The target is the nucleotide exchange factor GrpE from Actinomycetes, or possibly one domain of it.

Target sequence (residues written without a prefix): MLTETGAPAETGLLKRERKTLVETCIYVRDRATSKAIADRLAWALNEVGVVEDRPAGEPFDTARHEAGGTTPTADGRLAGTIAAVEISGYTDRGQVLRAPVVTVYQGDAR

Starting antibody Fv (heavy chain H: and light chain L:, each numbered sequentially): VH: QVQLQQPGAELVKPGASVKLSCKASGYTFNLADTNWVKQRPGQGLEWIGNIITVFGEFHYNEKFKNKATLTVDTSSSTAYMQLSSLTSDDSAVYYCANEVSGLLYWGQGTLVTVSA VL: DIVMTQAAPSVPVTPGESVSISCRSSKSVLFVFNNNRLYWFLQRPGQSPQLLIYRASNRASGVPDRFSGSGSGTAFTLRISRVEAEDVGVYYCLQSVMIPYTFGAGTKLELK

Here is the predicted structure of the unmutated complex.
Amino acid sequence: MLTETGAPAETGLLKRERKTLVETCIYVRDRATSKAIADRLAWALNEVGVVEDRPAGEPFDTARHEAGGTTPTADGRLAGTIAAVEISGYTDRGQVLRAPVVTVYQGDAR
Amino acid sequence: QVQLQQPGAELVKPGASVKLSCKASGYTFNLADTNWVKQRPGQGLEWIGNIITVFGEFHYNEKFKNKATLTVDTSSSTAYMQLSSLTSDDSAVYYCANEVSGLLYWGQGTLVTVSA
Amino acid sequence: DIVMTQAAPSVPVTPGESVSISCRSSKSVLFVFNNNRLYWFLQRPGQSPQLLIYRASNRASGVPDRFSGSGSGTAFTLRISRVEAEDVGVYYCLQSVMIPYTFGAGTKLELK
Repeated sequence: MLTETGAPAETGLLKRERKTLVETCIYVRDRATSKAIADRLAWALNEVGVVEDRPAGEPFDTARHEAGGTTPTADGRLAGTIAAVEISGYTDRGQVLRAPVVTVYQGDAR
Repeated sequence: QVQLQQPGAELVKPGASVKLSCKASGYTFNLADTNWVKQRPGQGLEWIGNIITVFGEFHYNEKFKNKATLTVDTSSSTAYMQLSSLTSDDSAVYYCANEVSGLLYWGQGTLVTVSA
Repeated sequence: DIVMTQAAPSVPVTPGESVSISCRSSKSVLFVFNNNRLYWFLQRPGQSPQLLIYRASNRASGVPDRFSGSGSGTAFTLRISRVEAEDVGVYYCLQSVMIPYTFGAGTKLELK
């Protein structure tokens, strides 16, 4: 039985506070121009279980990635792979917070 | 109540520079992101850049990186934008807009007129 | 860059009608925790922009409840029920998820 001590209310407050901090760290990480600031924020997020996803070079997967654009390639081996990450994705202990936005190689298929 | 004060107008000559100010009151300046926006007469709105004041990070629209220089003076709660090498294309209203807790508050704008 | 498209440059309206203004983005404006970083502003003639809606659907303080925002990801709508004369002006959407921040070209609400 949950008591009148407010255990669920305190847990809800702590989750809301953590969410605010994580959101703020990601907001600044997305905009940081200093490598030192960016790396420190990424490290801190990872320490609390919020993992950055930058899948450059991987196959594009519509279930996990958002296409922000394409870039042409004459190399058929690159077609359908991720050329660049426009916006990092994040997961929080296995839960997707945001899919990465990526540029996908578009082949000159025949 | 959040208030942003901007001078009403600036008349400047081609080739000169002008430094526009945006003084904040009624809120903690260090917690606000200050945005600058250009509006040519009869035209839409165009984002110039901002500062994330708490981290001292400045960001520019690529179109304006060689035109605008953003600075802040936290002791006076004032954001500044300097526009350099002015031409007639720079004649516009320039707004500051502070983002605080997801809300965005606008100044009244400064009309910059570039005239020989 | 994210392109914000307001397909209608103007919408004529009779006072008392309800209208919808659309805004589409070329890329998702959804941030983490279901936060669509999408704003709606009204600029009345001769005035600075005024915030109407933030986070796609939240009304700013003091904005009448006849204004409502909806949508997610890449497609957004501002609804104005029972339009009044004071609602005349240009409506802009803005995304703030990716630098540079970008506005729609605006939709002018005009009285017939």

All structures and binding effects described here are inferred by computation, and none has been observed experimentally.

The first candidate combines L:K27Q, L:S28N and L:Y101R, which together are expected to weaken binding severely. In the parent sequence, the CDR-L1 residue L:K27 lies against G68 and forms a salt bridge with E86, and its neighbour L:S28 makes a backbone hydrogen bond to E66. In CDR-L3, L:Y101 hydrogen-bonds to R31. The candidate cannot be placed reliably on the target. Glutamine lacks the charge for a salt bridge, and the new arginine may repel R31, but the effects cannot be separated. The parent is retained.

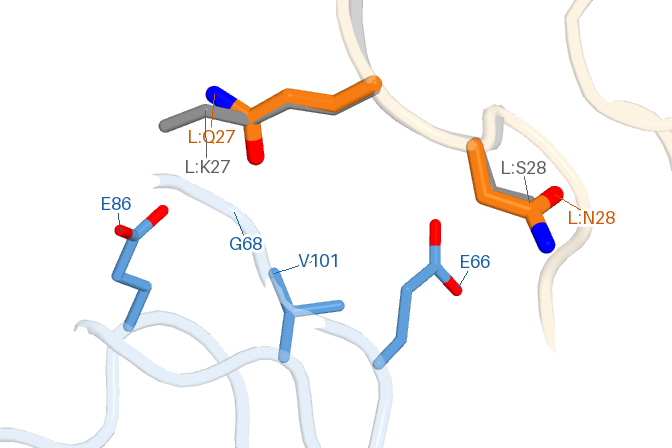
L:K27Q and L:S28N, with the variant laid onto the parent's pose near E66, G68, E86 and V101; old side chains are gray, new ones orange and target residues blue. Only one of the repeated predictions is pictured each time, with dashes for its possible hydrogen bonds; only those that persist from model to model count as bonds in the text.

The next candidate carries L:L30V in CDR-L1 and, compared with the parent sequence, is predicted to bind worse. Leucine and valine both only graze R98, so the local contacts do not explain the result. Elsewhere, H:I52 loses its contact with Y27. The shorter, β-branched valine may alter the loop and, through it, the seating of the Fv. The substitution is discarded.

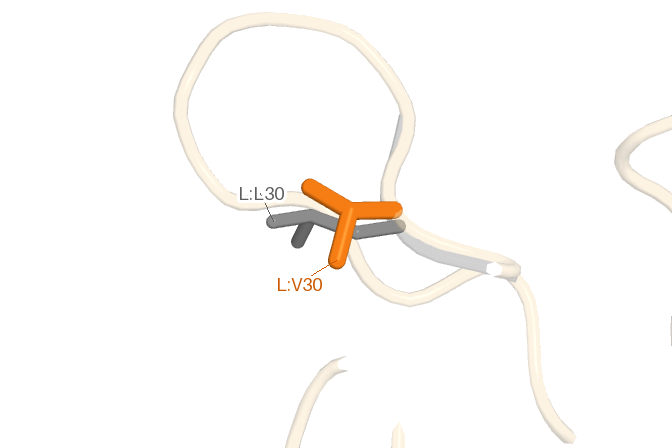
Close-up of L:L30V, with no target residue near enough to be drawn.

When L:K27Q is tested alone, predicted affinity is compromised. The lysine's salt bridge to E86 and its contact with G68 both disappear, and the Fv adopts another pose, in which the glutamine has no consistent partner. Glutamine is long and polar but neutral, which suggests that the positive charge helps to fix this edge of the interface. The lysine stays.

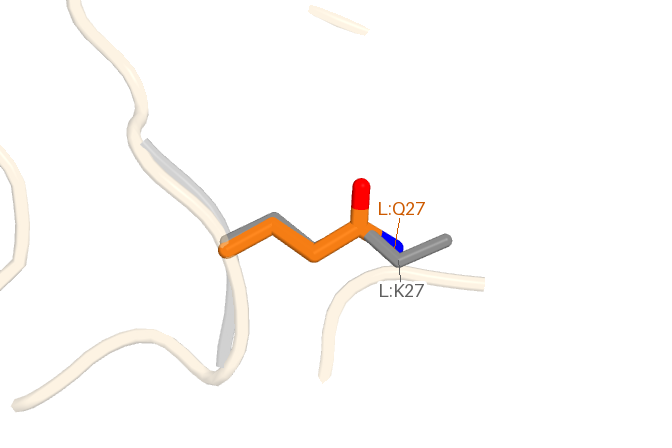
L:K27Q, with the parent laid onto the new pose and no target residue near enough to be drawn.

Together, H:A32F, L:F31Y and L:R37L are expected to weaken binding greatly. H:A32, in CDR-H1, makes no regular contact with the target. In CDR-L1, by contrast, L:F31 nestles among E23, I26, Y27 and R98, and L:R37 rests against Y27, close to the like charge of R31. No dependable complex emerges for the candidate. The added bulk, the new hydroxyl or the loss of the arginine could each contribute, and none of the substitutions is kept.

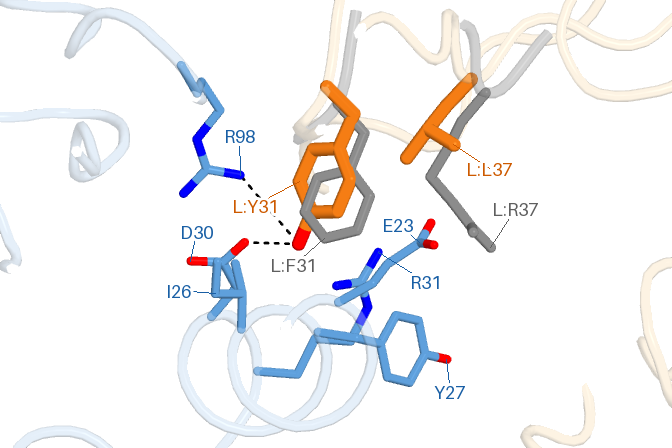
L:F31Y and L:R37L, shown with E23, I26, Y27, D30, R31 and R98.

Next to the parent sequence, the H:F55W variant is predicted to bind less well. The phenylalanine, in CDR-H2, covers V28 on a target helix. Tryptophan contacts Y27 instead, and the binding orientation changes. The larger indole probably cannot reproduce the fit of a phenyl ring against this small hydrophobic side chain, so the parent stands.

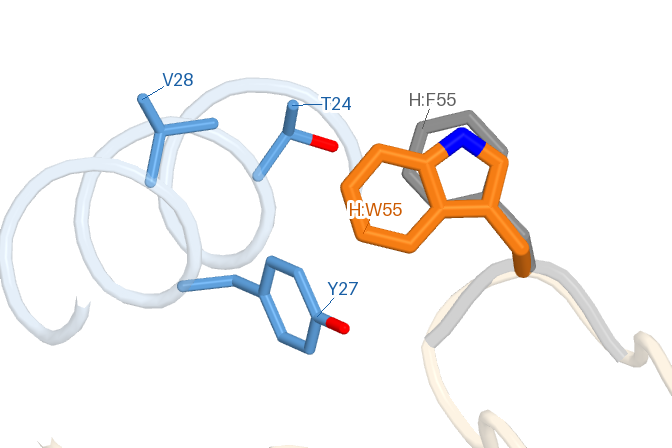
H:F55W, with the parent laid onto the new pose, shown with T24, Y27 and V28.

With H:F55K at the same position, modelled affinity is heavily compromised. The contact with V28 has no identifiable replacement, since the candidate finds no credible binding mode. A flexible, charged lysine is presumably a poor partner for valine, which offers nothing to compensate for taking an ammonium group out of water. Phenylalanine is retained.

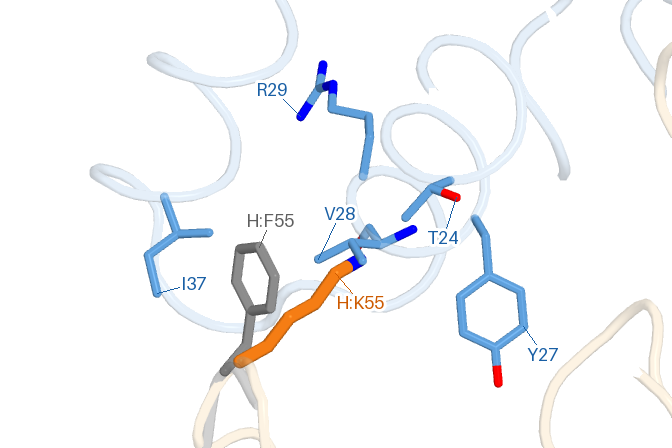
H:F55K, with the variant laid onto the parent's pose, shown with T24, Y27, V28, R29 and I37.

The substitution L:F31N is expected to weaken binding. Whereas phenylalanine bridges the helical residues E23, I26 and Y27 and the strand residue R98, asparagine holds no lasting contact, and the Fv docks differently. A small polar amide seems unable to supply the nonpolar surface that this site accommodates. The parent is unchanged.

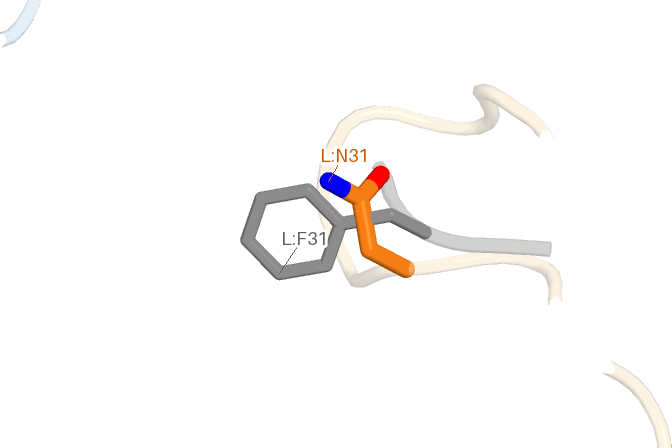
L:F31N, with the parent laid onto the new pose and no target residue near enough to be drawn.

A candidate combining H:H59D, L:S28H and L:F31W is predicted to bind far worse than the parent sequence. H:H59, in CDR-H2, normally lies along R31 and hydrogen-bonds to its backbone, while L:S28 bonds to E66 and L:F31 sits between helix and strand. The candidate's position on the target is too uncertain to assign new contacts. Aspartate may be unable to replace the histidine's hydrogen bond, and the larger rings may crowd CDR-L1, but no single cause is isolated. All are discarded.

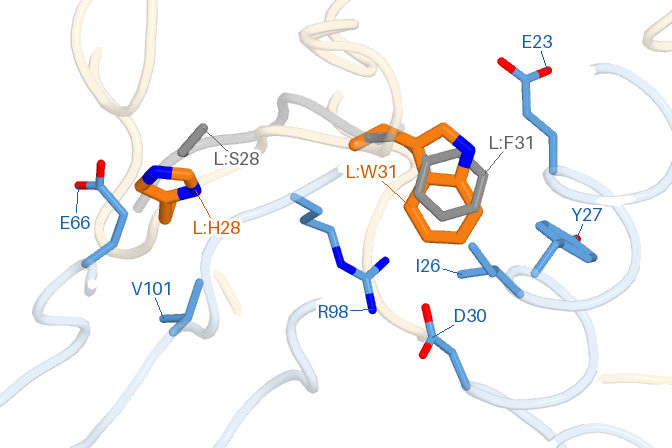
L:F31W and L:S28H, shown with E23, I26, Y27, D30, E66, R98 and V101.

With H:E57M, in CDR-H2, computed affinity is improved. The glutamate touches A32 and hydrogen-bonds to both the side chain and the backbone of T33. Methionine gives up those bonds and spreads across V28, R31 and A32. Its flexible, nonpolar chain plausibly suits this patch better than a carboxylate, which is costly to desolvate. The gain comes despite the loss of contacts between L:V32 and R98 and between L:I99 and R31. This candidate becomes the parent sequence.

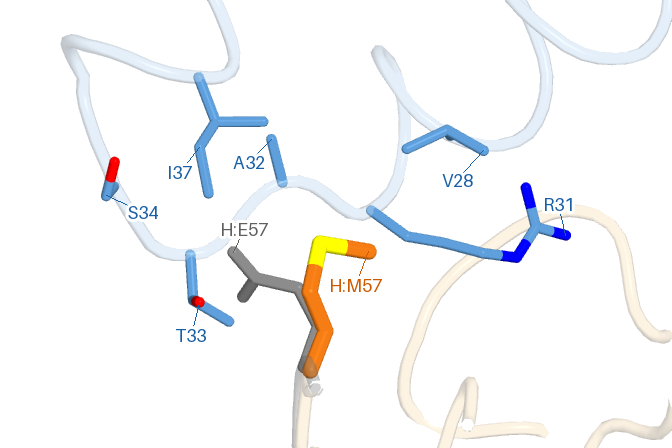
H:E57M, shown with V28, R31, A32, T33, S34 and I37.

On this background, H:D33N, L:V32D and L:F33G are expected to weaken binding sharply. In CDR-H1, the asparagine preserves the aspartate's hydrogen bond to Y27 and also leans against that residue. The changes in CDR-L1 are more drastic. L:V32 contacts E23, I26 and L97 in the parent, and L:F33 covers K19, V22, E23 and L97. In the candidate's altered pose, the new aspartate bonds to T33 and the glycine is disengaged. Loss of hydrophobic surface is a likely cause, although it is not tested separately, and the parent is kept.

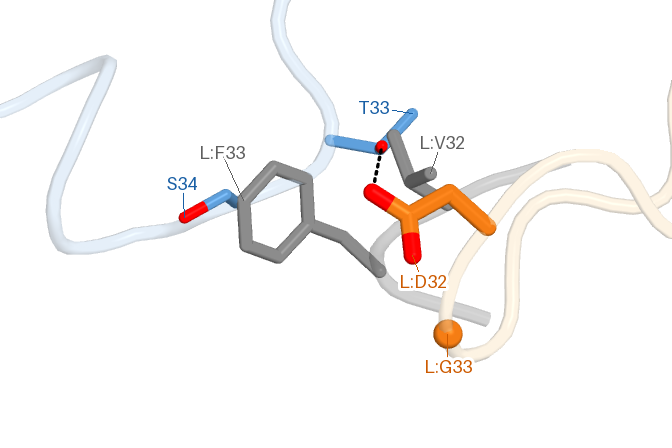
L:V32D and L:F33G, with the parent laid onto the new pose, shown with T33 and S34.

Relative to the parent sequence, the L:F31L variant is predicted to bind much worse. The Fv shifts to another arrangement, and the leucine meets R31 rather than the phenylalanine's partners E23, I26, Y27 and R98. In this sequence context, the smaller side chain appears insufficient to hold the original pose. The candidate is set aside.

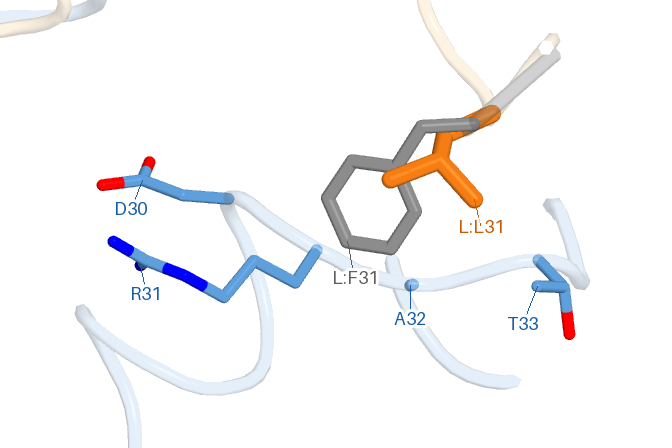
L:F31L, with the parent laid onto the new pose, shown with D30, R31, A32 and T33.

When L:F31L is accompanied by H:L31G and L:M98L, predicted affinity is improved. L:L31 now stays against E23 and Y27 and makes a backbone hydrogen bond to R98, and L:K27 gains a contact with V101. In CDR-L3, L:L98 touches I87 just as the methionine does, while position 31 of CDR-H1 engages the target neither before nor after. Since L:F31L alone is strongly unfavourable, one or both companions evidently change its effect, perhaps through loop conformation, though the contacts do not show how. All three are carried forward into the new parent sequence.

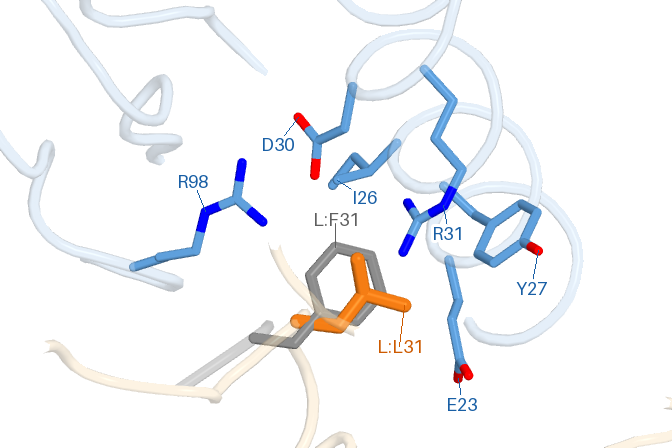
L:F31L, shown with E23, I26, Y27, D30, R31 and R98.

The substitution H:F55H is expected to weaken binding substantially. The parent's phenylalanine still rests on V28, whereas the histidine candidate yields no trustworthy pose. Imidazole is aromatic, but smaller and more polar than phenyl. Taken with the tryptophan and lysine results, this suggests that both size and hydrophobicity matter here. H:F55 remains.

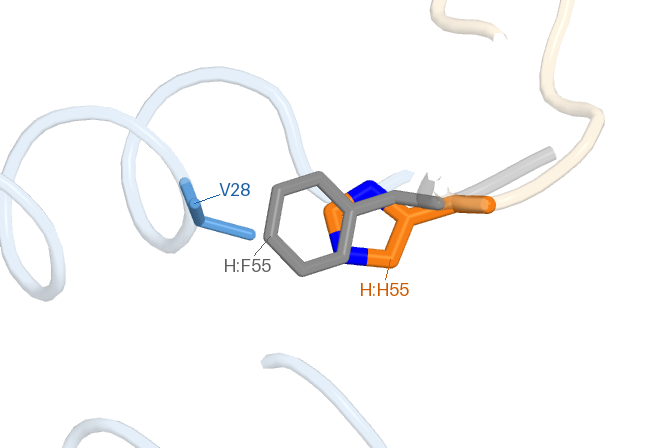
H:F55H, with the variant laid onto the parent's pose, shown with V28.

Compared with the parent sequence, the L:V97L variant is predicted to bind better. The valine, in CDR-L3, only brushes R31, whereas the leucine forms a backbone hydrogen bond to it, and L:L31 gains a contact with I26. Because the new bond uses the main chain, the side chain probably acts indirectly: removing the β-branch may let the loop settle closer to R31. The candidate is adopted as the parent.

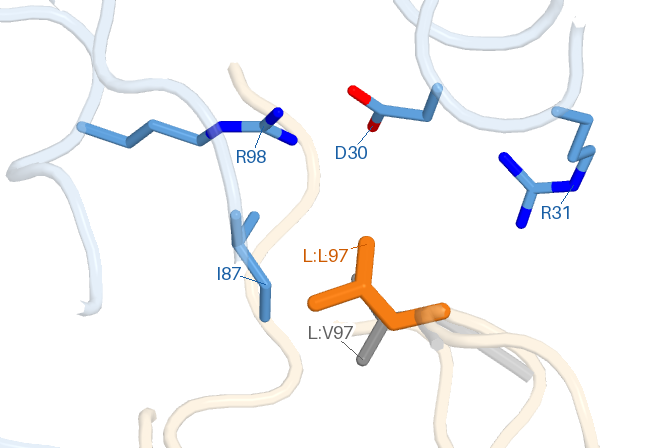
L:V97L, shown with D30, R31, I87 and R98.

With H:I52L, in CDR-H2, modelled affinity is essentially unaltered. Isoleucine touches both Y27 and R31, and leucine keeps only the contact with R31. The isomers have the same size and similar hydrophobicity, which may explain why the exchange is tolerated. With no clear advantage to the candidate, isoleucine is retained.

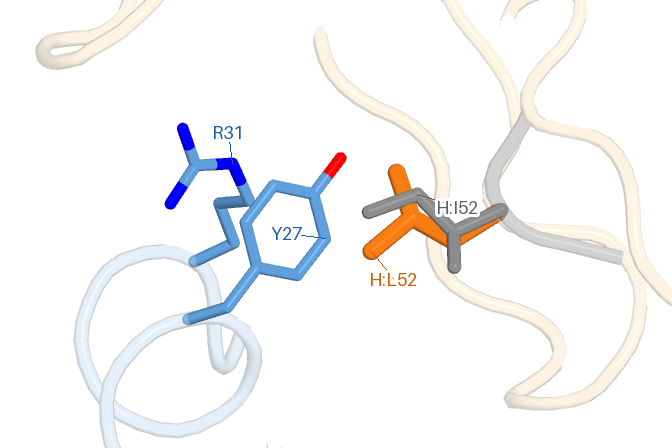
H:I52L, shown with Y27 and R31.

The substitution L:L30E is expected to weaken binding markedly. The leucine makes only glancing contact with the target's L97 and R98, yet its replacement leaves the Fv without a well-defined placement. So marginal a contact does not explain the loss. As valine is also unfavourable, leucine may serve to shape CDR-L1, and it is kept.

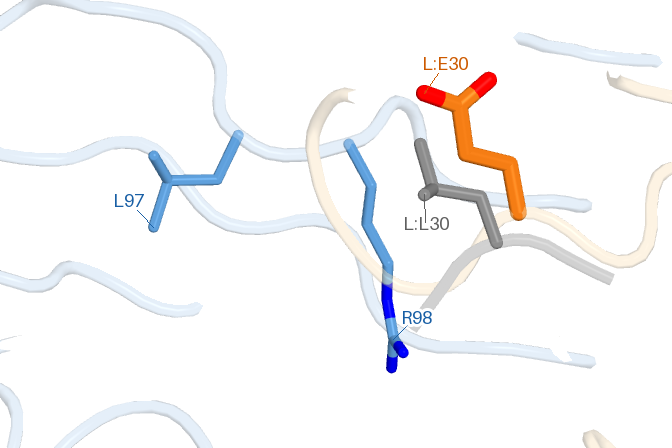
L:L30E, with the variant laid onto the parent's pose, shown with the target's L97 and R98.

Next to the parent sequence, the L:R37Y variant is predicted to bind worse. The local contacts do not account for this, as tyrosine preserves the contact with Y27, adds a hydrogen bond to E23 and removes a positive charge near R31. However, H:I52 loses its hold on Y27, so the rigid ring may disturb the way the two chains enclose that residue. The arginine stays.

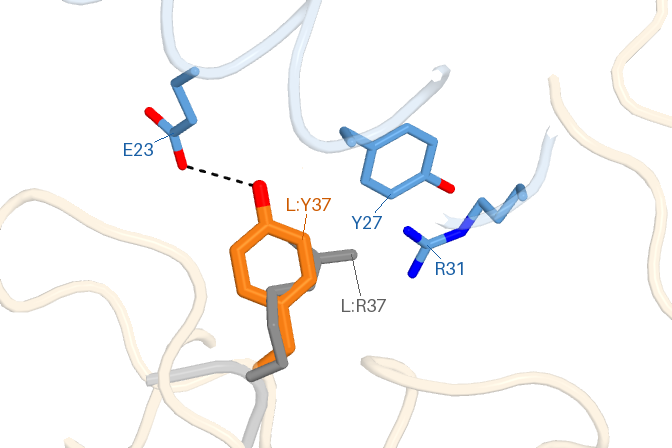
L:R37Y, shown with E23, Y27 and R31.

With L:L97E, computed affinity is severely compromised. The parent's leucine bonds to R31 through its backbone, and the glutamate candidate cannot be positioned with any certainty. A carboxylate might seem a natural partner for R31, but D30 is also nearby, and a charged side chain may not support the loop conformation that leucine allows. The substitution is not adopted.

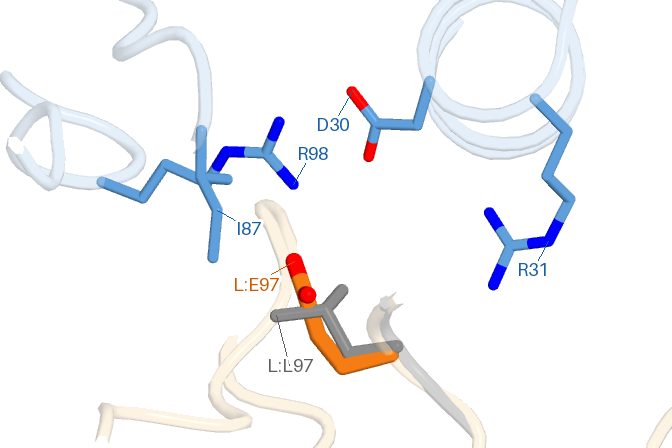
L:L97E, with the variant laid onto the parent's pose, shown with D30, R31, I87 and R98.

The best design overall therefore carries H:L31G, H:E57M, L:F31L, L:V97L and L:M98L. It is predicted to bind far better than the starting Fv, through a confidently modelled interface.

Final sequence: VH: QVQLQQPGAELVKPGASVKLSCKASGYTFNGADTNWVKQRPGQGLEWIGNIITVFGMFHYNEKFKNKATLTVDTSSSTAYMQLSSLTSDDSAVYYCANEVSGLLYWGQGTLVTVSA VL: DIVMTQAAPSVPVTPGESVSISCRSSKSVLLVFNNNRLYWFLQRPGQSPQLLIYRASNRASGVPDRFSGSGSGTAFTLRISRVEAEDVGVYYCLQSLLIPYTFGAGTKLELK

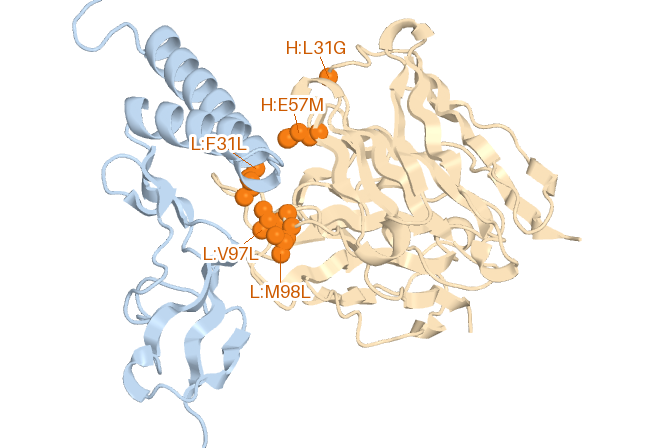
The final complex, with the target in pale blue, the binder in pale orange and the side chains that differ from the start as orange spheres.

The predictions favour a binder that covers the target helix from K19 to R31 with nonpolar side chains and secures it with hydrogen bonds. In CDR-H2, this means phenylalanine at H:55 against V28, methionine at H:57 across V28, R31 and A32, and isoleucine or leucine at H:52. In CDR-L1, hydrophobic residues at L:31, L:32 and L:33 span the helix and the adjacent strand at L97 and R98, with leucine at L:31 favoured only in the company of H:L31G and L:M98L. R31 is hydrogen-bonded by H:H59, L:Y101 and the backbones of L:S96 and L:L97, and Y27 by H:D33. Positive charge suits the acidic sites, with L:K27 pairing with E86 and, in the final model, L:R55 with E23.

The same predictions argue against neutralising L:K27, placing polar or oversized residues at H:55, making L:31 small and polar, or stripping the hydrophobic side chains from L:32 and L:33. They also disfavour glutamate at L:30 or L:97, valine at L:30 and tyrosine at L:37. On this surface, well-fitted nonpolar contact and suitable loop shape appear to count for more than an additional side-chain hydrogen bond.